An arginine, set between a proline and a glycine in a loop flanked by helices, marks this site on the target, a response regulator receiver protein from Anaeromyxobacter. The binder is a 126-residue nanobody.

Target sequence: MPLLVSVRDLVFRSKIHAAAERLGVTVRFAPRGARLSDAARELGQGTVIADLSEPGVLDEVRAARQAGLPVRVIGFLGHVEVELAGAARAAGVDEVISRGQFVQRLDGLLTEHAG

Starting binder: EVQLLESGGGEVQPGGSLRLSCAASGFTIRDYEMSWYRQAPGKQREWVSTIDFEDFTFYAESVKGRFTISRDNAKNTLYLQMSSLRAEDTAVYYCAAGSFFDDDSSSGDPFGEDYWGQGTLVTVKP

Here is the predicted structure of the unmutated complex.
């Protein structure tokens, strides 16, 4: 199953790419200019990892859900933000984790969700 | 000197086709994410399509099925084949190149692209 990464932060993109190379798994990165929903549509089915702190990302998750895209969305956010976590689940994010949990779990997420 | 030079723009009737080209010099497009953007009069520049350095392609919903991005690494040229053109496709089309992991050129650029072309005008008649 393909794994799409919708993360604009270059440090995080570099971490994810380095981990994917080390683990020998394939990851697709959403173009920095693209909307998450458009990139997810090109994926077809699979998993999307999203940085929930990015402007407009929840609107894009809603758009993906309205389009019926068969994707699982795992989102991470910085800091404990109860309001953002709640909004993310309401928008259709399947799993919301902290940035710390994301970094700690990165290798597992890549091996479980990337093919 | 780095340069991206678009060509192929012009006037076309609704339903028509055009092929845009973007010739790159001063760098190798194989090593970059290559993208097309467009800007209609009075509108913000918007992303259209990207081909990454592994030739995976992405399209904005508004152009999916009508536009095809491709590149010829030997000619160092990016292409956008446009078909079934509509009035809302009228815009200046820009070629852009962004390094996948380099963060030194995103300063001042809202899309994070390293290089931009000057644009080529596509006008779809009403």
């Amino acid at each position: 199953m393909p794994l799409l990464v919708s993360v604009r932060d270059l440090v995080f993109r570099s971490k994810i790419h380095a981990a994917a190379e080390r683990l020998g798994v394939t990851v697709r990165f959403a173009p920095r200019g693209a909307r998450l929903s458009d990139a997810a549509r090109e994926l077809g089915q699979g998993t999307v990892i999203a940085d929930l702190s990015e402007p407009g990302v929840l609107d894009e998750v809603r758009a993906a859900r309205q389009a019926g895209l068969p994707v699982r969305v795992i989102g991470f956010l910085g800091h404990v933000e109860v309001e953002l976590a709640g909004a993310a689940r309401a928008a259709g994010v399947d799993e919301v984790i902290s940035r710390g949990q994301f970094v700690q779990r990165l290798d597992g997420l890549l091996t479980e969700h990337a093919g | 000197e780095v340069q991206l030079l678009e060509s192929g723009g012009g006037e076309v009737q609704p339903g028509g086709s055009l092929r845009l080209s973007c010739a790159a010099s001063g760098f190798t497009i194989r090593d970059y994410e290559m993208s097309w953007y467009r800007q209609a009069p009075g509108k913000q520049r918007e992303w259209v399509s990207t081909i990454d350095f592994e030739d995976f392609t992405f399209y904005a919903e508004s152009v999916k099925g009508r536009f095809t991005i491709s590149r010829d690494n030997a000619k160092n040229t990016l292409y956008l084949q446009m078909s079934s053109l509509r009035a809302e496709d009228t815009a200046v089309y820009y070629c852009a190149a962004g390094s996948f992991f380099d963060d030194d050129s995103s300063s001042g650029d809202p899309f994070g692209e390293d290089y931009w072309g000057q644009g080529t005008l596509v006008t779809v008649k009403p």

All structures and binding changes described here are computational predictions rather than observations. Numbering runs sequentially along each chain and follows no antibody scheme. Every mutation is in the binder, and each variant is built on the best design so far and compared with it.

Does the phenylalanine 56 to leucine variant gain or lose affinity for the target?

Prediction: It loses affinity. In the binder's CDR2 loop, Phe56 rests against target Arg28, whereas the leucine variant cannot be placed reliably. A flat ring probably supports the arginine better than a branched side chain does.

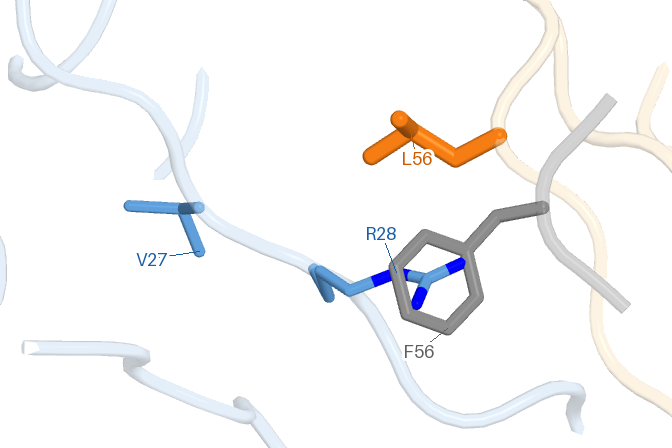
Phenylalanine 56 to leucine near target Val27 and Arg28, with the old side chain gray, the new one orange and target residues blue. Only one of the repeated predictions is pictured each time, with dashes for its possible hydrogen bonds; the text goes by what most predictions agree on, which may be fewer bonds.

Should phenylalanine 58 to valine be considered a downgrade?

Prediction: No, essentially a lateral move, and it is not kept. Phe58 in CDR2 lies against target Pro31, Ala39 and Glu42. Valine reaches all three plus Asp38, and binder Phe56 picks up target Leu4 and Glu42, although binder Glu61 stops packing against target Arg41. A smaller nonpolar group seems sufficient here.

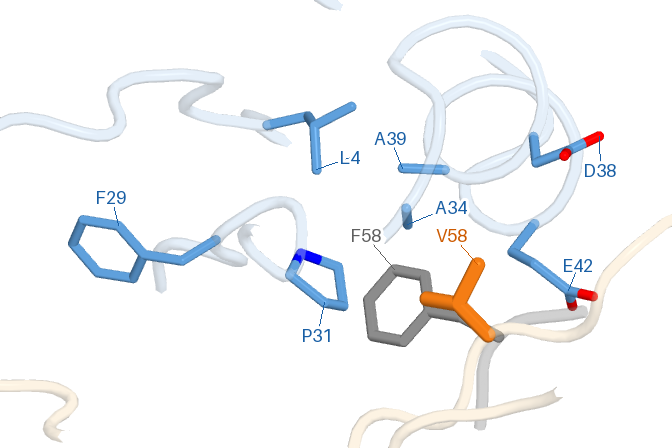
Phenylalanine 58 to valine, with target Pro31, Asp38, Ala39 and Glu42.

Does glutamate 33 to leucine represent an improvement in binding?

Prediction: No, a large regression. Glu33 in CDR1 only grazes target Arg13, Pro31 and Arg32, yet leucine leaves the binding arrangement uncertain. A negative charge near two arginines may matter more than such light contact suggests.

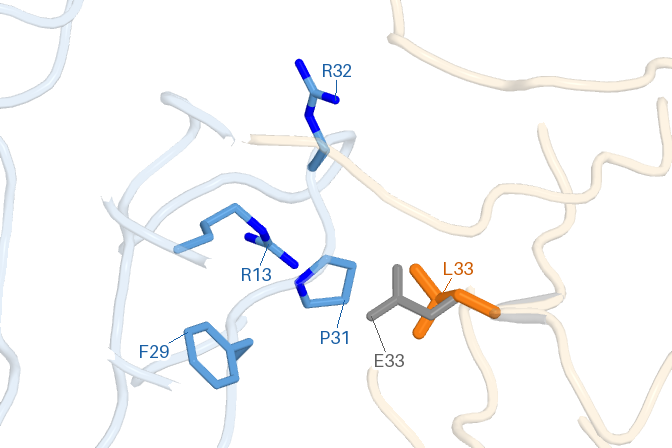
Glutamate 33 to leucine, laid onto the earlier design's pose, with target Arg13, Pro31 and Arg32.

Could you tell me whether phenylalanine 100 to isoleucine improves affinity?

Prediction: No, affinity is steady, and phenylalanine stays. From CDR3, Phe100 touches target Arg13, His17 and Phe29, while isoleucine retains only Phe29. That hydrophobic contact may be the one that counts most.

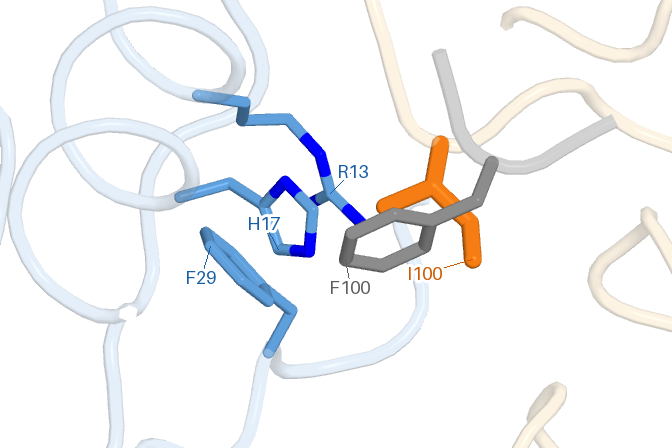
Phenylalanine 100 to isoleucine, with target Arg13, His17 and Phe29.

What is the impact of threonine 50 to arginine, together with phenylalanine 56 to methionine, on binding strength?

Prediction: Binding strength decreases sharply. The original CDR2 residues meet target Pro31 and Arg28 respectively, and the variant finds no dependable fit. Adding positive charge near an arginine-rich loop could hurt, as could removing the ring, but the effects cannot be separated.

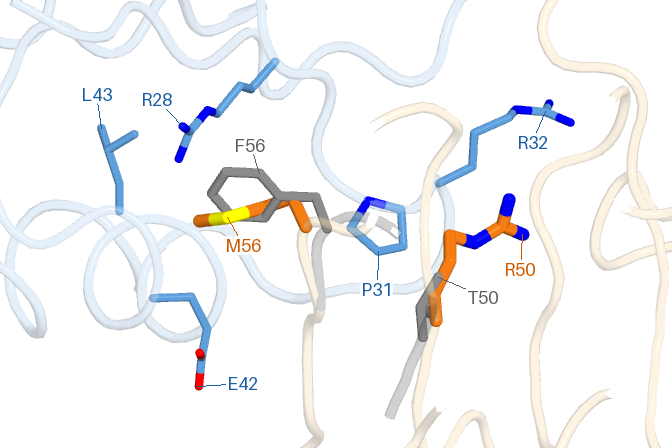
Threonine 50 to arginine and phenylalanine 56 to methionine, with target Arg28, Pro31 and Arg32.

Does the phenylalanine 56 to arginine variant gain or lose affinity?

Prediction: It loses a great deal of affinity. The ring that lay against target Arg28 is gone, and the model cannot settle on a complex. Repulsion between the two arginines plausibly compounds the loss of packing.

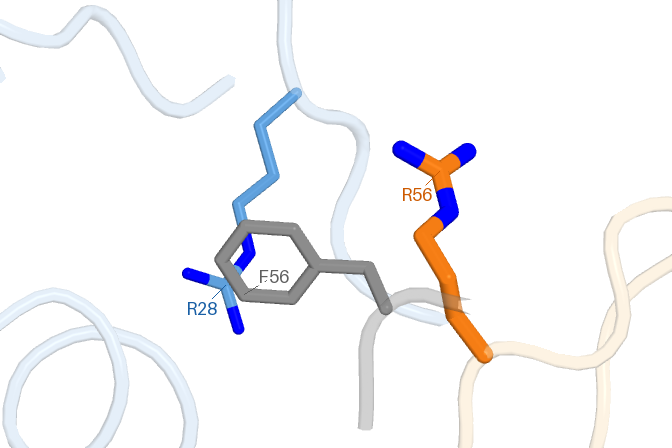
Phenylalanine 56 to arginine, with target Arg28.

Is glutamate 54 to glutamine a downgrade from the best design so far?

Prediction: No, a large upgrade, and it is carried forward. Glu54 in CDR2 has no lasting partner, but glutamine hydrogen-bonds to the backbone of target Val27. Binder Glu113 also comes against target Arg32. The amide can donate a hydrogen bond where a charged carboxylate cannot, which likely explains the gain.

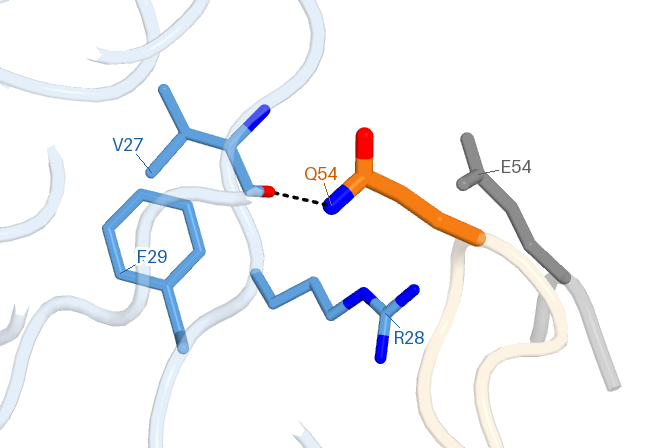
Glutamate 54 to glutamine, with target Val27, Arg28 and Phe29.

Does threonine 50 to phenylalanine improve binding to the target?

Prediction: No, a large regression. Both side chains touch target Pro31, but binder Glu33 now loses its contact with that proline and its hydrogen bond to the target's Arg32 backbone. Binder Phe58 also trades target Ala39 for Arg28. The bulky ring appears to crowd its neighbours.

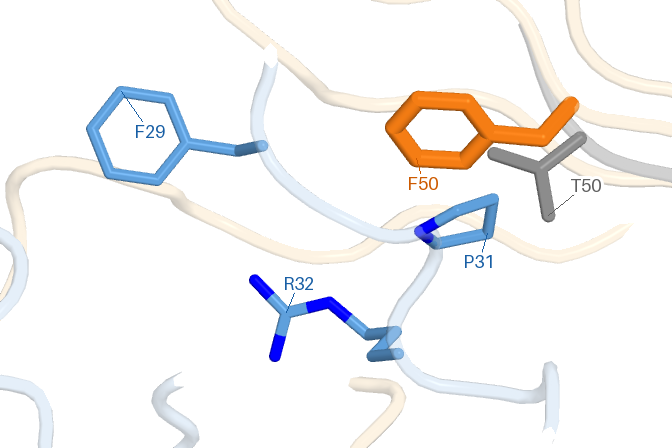
Threonine 50 to phenylalanine, with target Phe29, Pro31 and Arg32.

Can you say whether aspartate 102 to serine improves affinity?

Prediction: Yes, affinity improves, and serine joins Gln54 in the best design so far. Asp102 in CDR3 merely brushes target Leu10. After the mutation, the backbones of binder Ser102 and Phe100 both hydrogen-bond to target Arg13, suggesting that the small neutral residue lets the loop sit better.

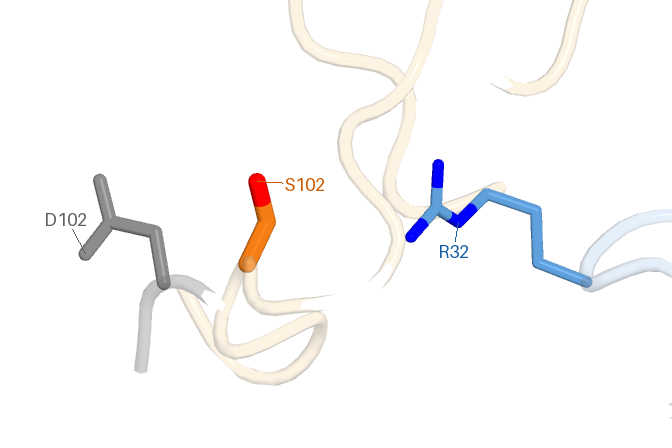
Aspartate 102 to serine, with target Arg32.

How do phenylalanine 53 to leucine and aspartate 104 to glutamate together affect binding strength?

Prediction: Binding strength decreases. Phe53 in CDR2 leans on target His17, and Asp104 in CDR3 forms a salt bridge with target Arg8, but neither replacement holds a contact. Binder Glu33 and Gln54 also lose their hydrogen bonds to the target backbone, which may outweigh a new one from binder Ser102 to target Arg32. Either mutation could be responsible.

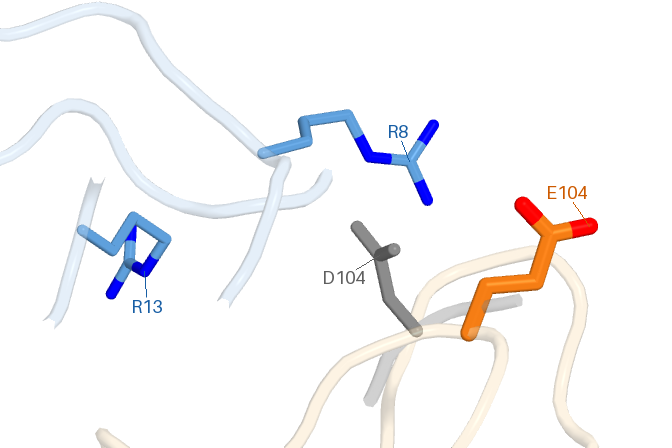
Aspartate 104 to glutamate, with target Arg8 and Arg13.

Does the variant combining tyrosine 59 to lysine with aspartate 104 to glutamate gain or lose affinity?

Prediction: It loses affinity. The backbone of Tyr59 in CDR2 hydrogen-bonds to target Glu42, which lysine only skims, and binder Lys64 loses its salt bridge to the same residue. Binder Glu104 hardly reaches target Arg8. A new hydrogen bond from binder Gln54 to target Arg28 apparently fails to compensate. Glu104 recurs here but is not tested alone, so its share is unclear.

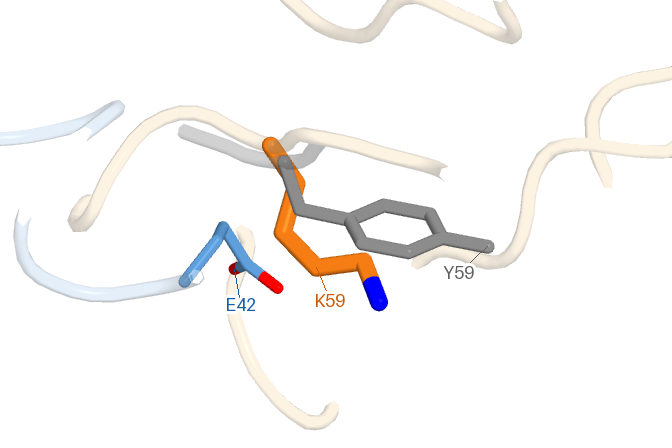
Tyrosine 59 to lysine, with target Glu42.

Should aspartate 55 to glycine plus aspartate 104 to proline count as a downgrade?

Prediction: No, an upgrade, and both are kept. Position 55 in CDR2 has no stable contact before or after. Proline exchanges the salt bridge with target Arg8 for packing against target Arg32, while binder Gly98 loses its backbone hydrogen bond to Arg32. The bridge thus looks dispensable. Proline may stiffen CDR3 and glycine may ease a turn, but neither can be credited alone.

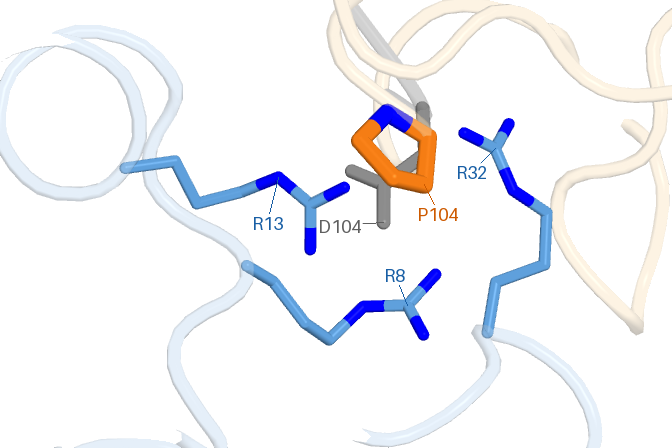
Aspartate 104 to proline, with target Arg8, Arg13 and Arg32.

Does glycine 98 to alanine, paired with aspartate 109 to asparagine, represent an improvement?

Prediction: Yes, an improvement, and both CDR3 mutations are carried forward. Alanine packs against target Arg32, which glycine scarcely meets, while position 109 has no steady partner either way. Binder Ser102 gains hydrogen bonds to Arg32, and binder Phe111 reaches target Gly33. In exchange, Arg32 loses its salt bridge with binder Glu33 and its contact with binder Glu113. CDR3 may fit the arginine more snugly, through either mutation or both.

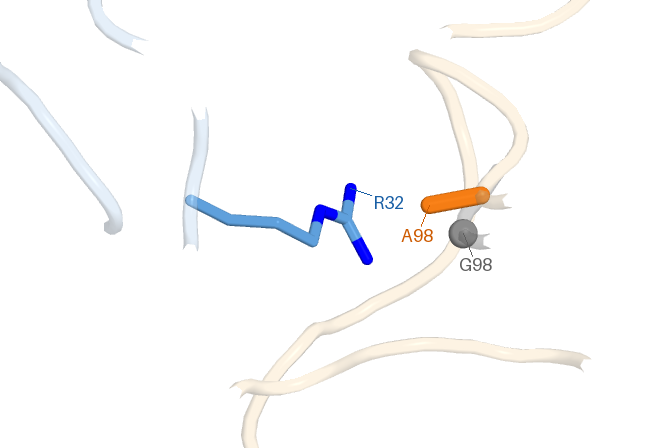
Glycine 98 to alanine, with target Arg32.

Could you tell me whether alanine 98 to glutamate with phenylalanine 100 to tryptophan improves affinity?

Prediction: No, affinity drops. Despite its opposite charge, glutamate makes less contact with target Arg32 than alanine does. Tryptophan keeps target His17 but gives up Phe29 and Arg13. Binder Glu33 gains a salt bridge to target Arg13, but lets go of Pro31 and the Arg32 backbone. One or both replacements may be too large.

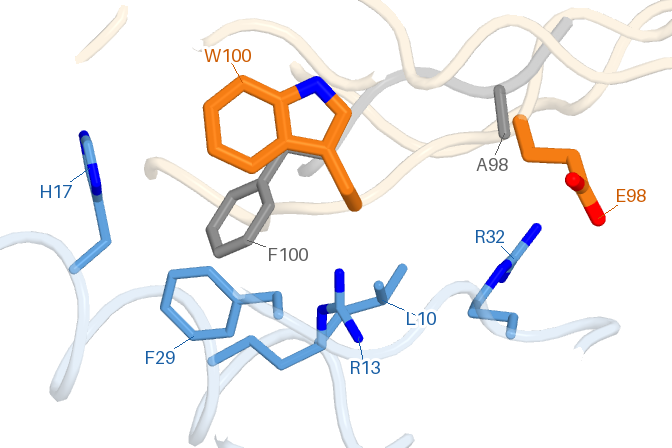
Alanine 98 to glutamate and phenylalanine 100 to tryptophan, with target Arg13, His17, Phe29 and Arg32.

What does alanine 98 to serine do to binding strength?

Prediction: Binding strength is essentially unaffected, so alanine stays. Serine also sits against target Arg32, although binder Phe111 slips off target Gly33. Small size seems to matter more here than polarity.

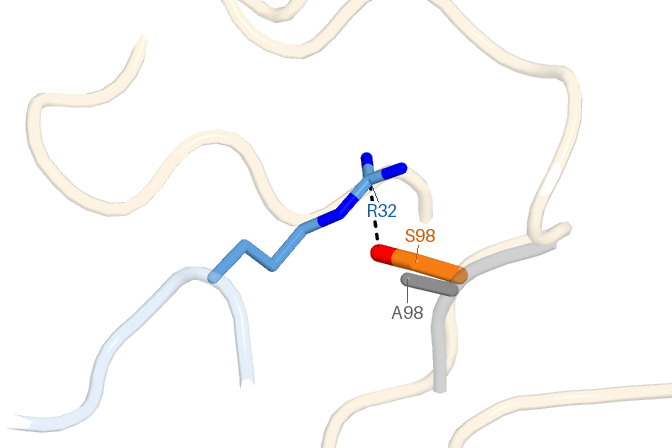
Alanine 98 to serine, with target Arg32.

Does the phenylalanine 56 to glutamine variant gain or lose affinity?

Prediction: It loses affinity. Binder Phe56 by now covers target Thr26 and Arg28. Glutamine leaves Thr26, still lies against Arg28, and hydrogen-bonds to both Arg28 and the target's Val27 backbone. Binder Phe58 meanwhile shifts from target Leu4 and Ala39 to Arg28. The added hydrogen bonds seem not to repay the lost aromatic packing.

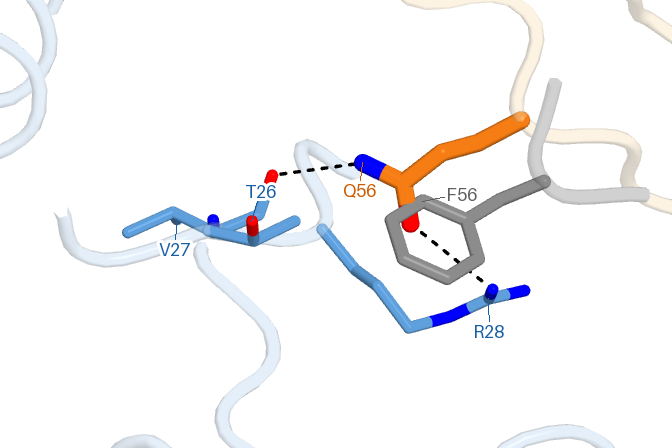
Phenylalanine 56 to glutamine, with target Thr26, Val27 and Arg28.

The best design overall is predicted to bind far better than the start, with a confidently modelled interface. It carries glutamate 54 to glutamine, aspartate 55 to glycine, glycine 98 to alanine, aspartate 102 to serine, aspartate 104 to proline and aspartate 109 to asparagine.

Final binder: EVQLLESGGGEVQPGGSLRLSCAASGFTIRDYEMSWYRQAPGKQREWVSTIDFQGFTFYAESVKGRFTISRDNAKNTLYLQMSSLRAEDTAVYYCAAASFFSDPSSSGNPFGEDYWGQGTLVTVKP

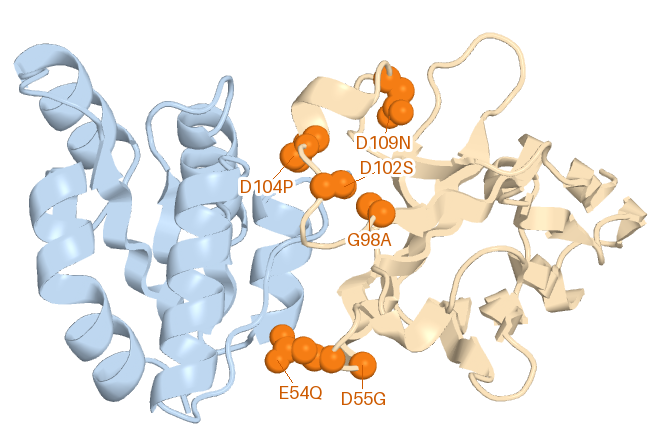
The whole final complex, with the target pale blue, the binder pale orange and the side chains that differ from the start as orange spheres.

What does this target want from a binder?

The predictions favor a binder that surrounds target Arg32. Binder Ala98 and Pro104 pack against it, Ser99, Ser102 and Gly112 supply backbone hydrogen bonds, Asp114 forms a salt bridge, and Glu33 holds the arginine's backbone. Nearby, they favor alanine or serine at binder position 98, serine at 102, and phenylalanine or isoleucine at 100 to reach target Phe29.

Along CDR2, they favor glutamine at 54 for the target's Val27 backbone, an aromatic ring at 56 against target Arg28, a compact threonine at 50 and a nonpolar side chain at 58. The best modelled interface also keeps binder Phe53 on target His17, and binder Tyr59 and Lys64 on target Glu42.

The predictions argue against bulk at binder position 50, leucine at 33 and every replacement tried at 56. Less certainly, since these come only in pairs, they disfavor glutamate at 98 or 104 and tryptophan at 100. Although the site is rich in arginines, the favored design sheds four acidic residues, which suggests that negative charge helps only where it is well placed.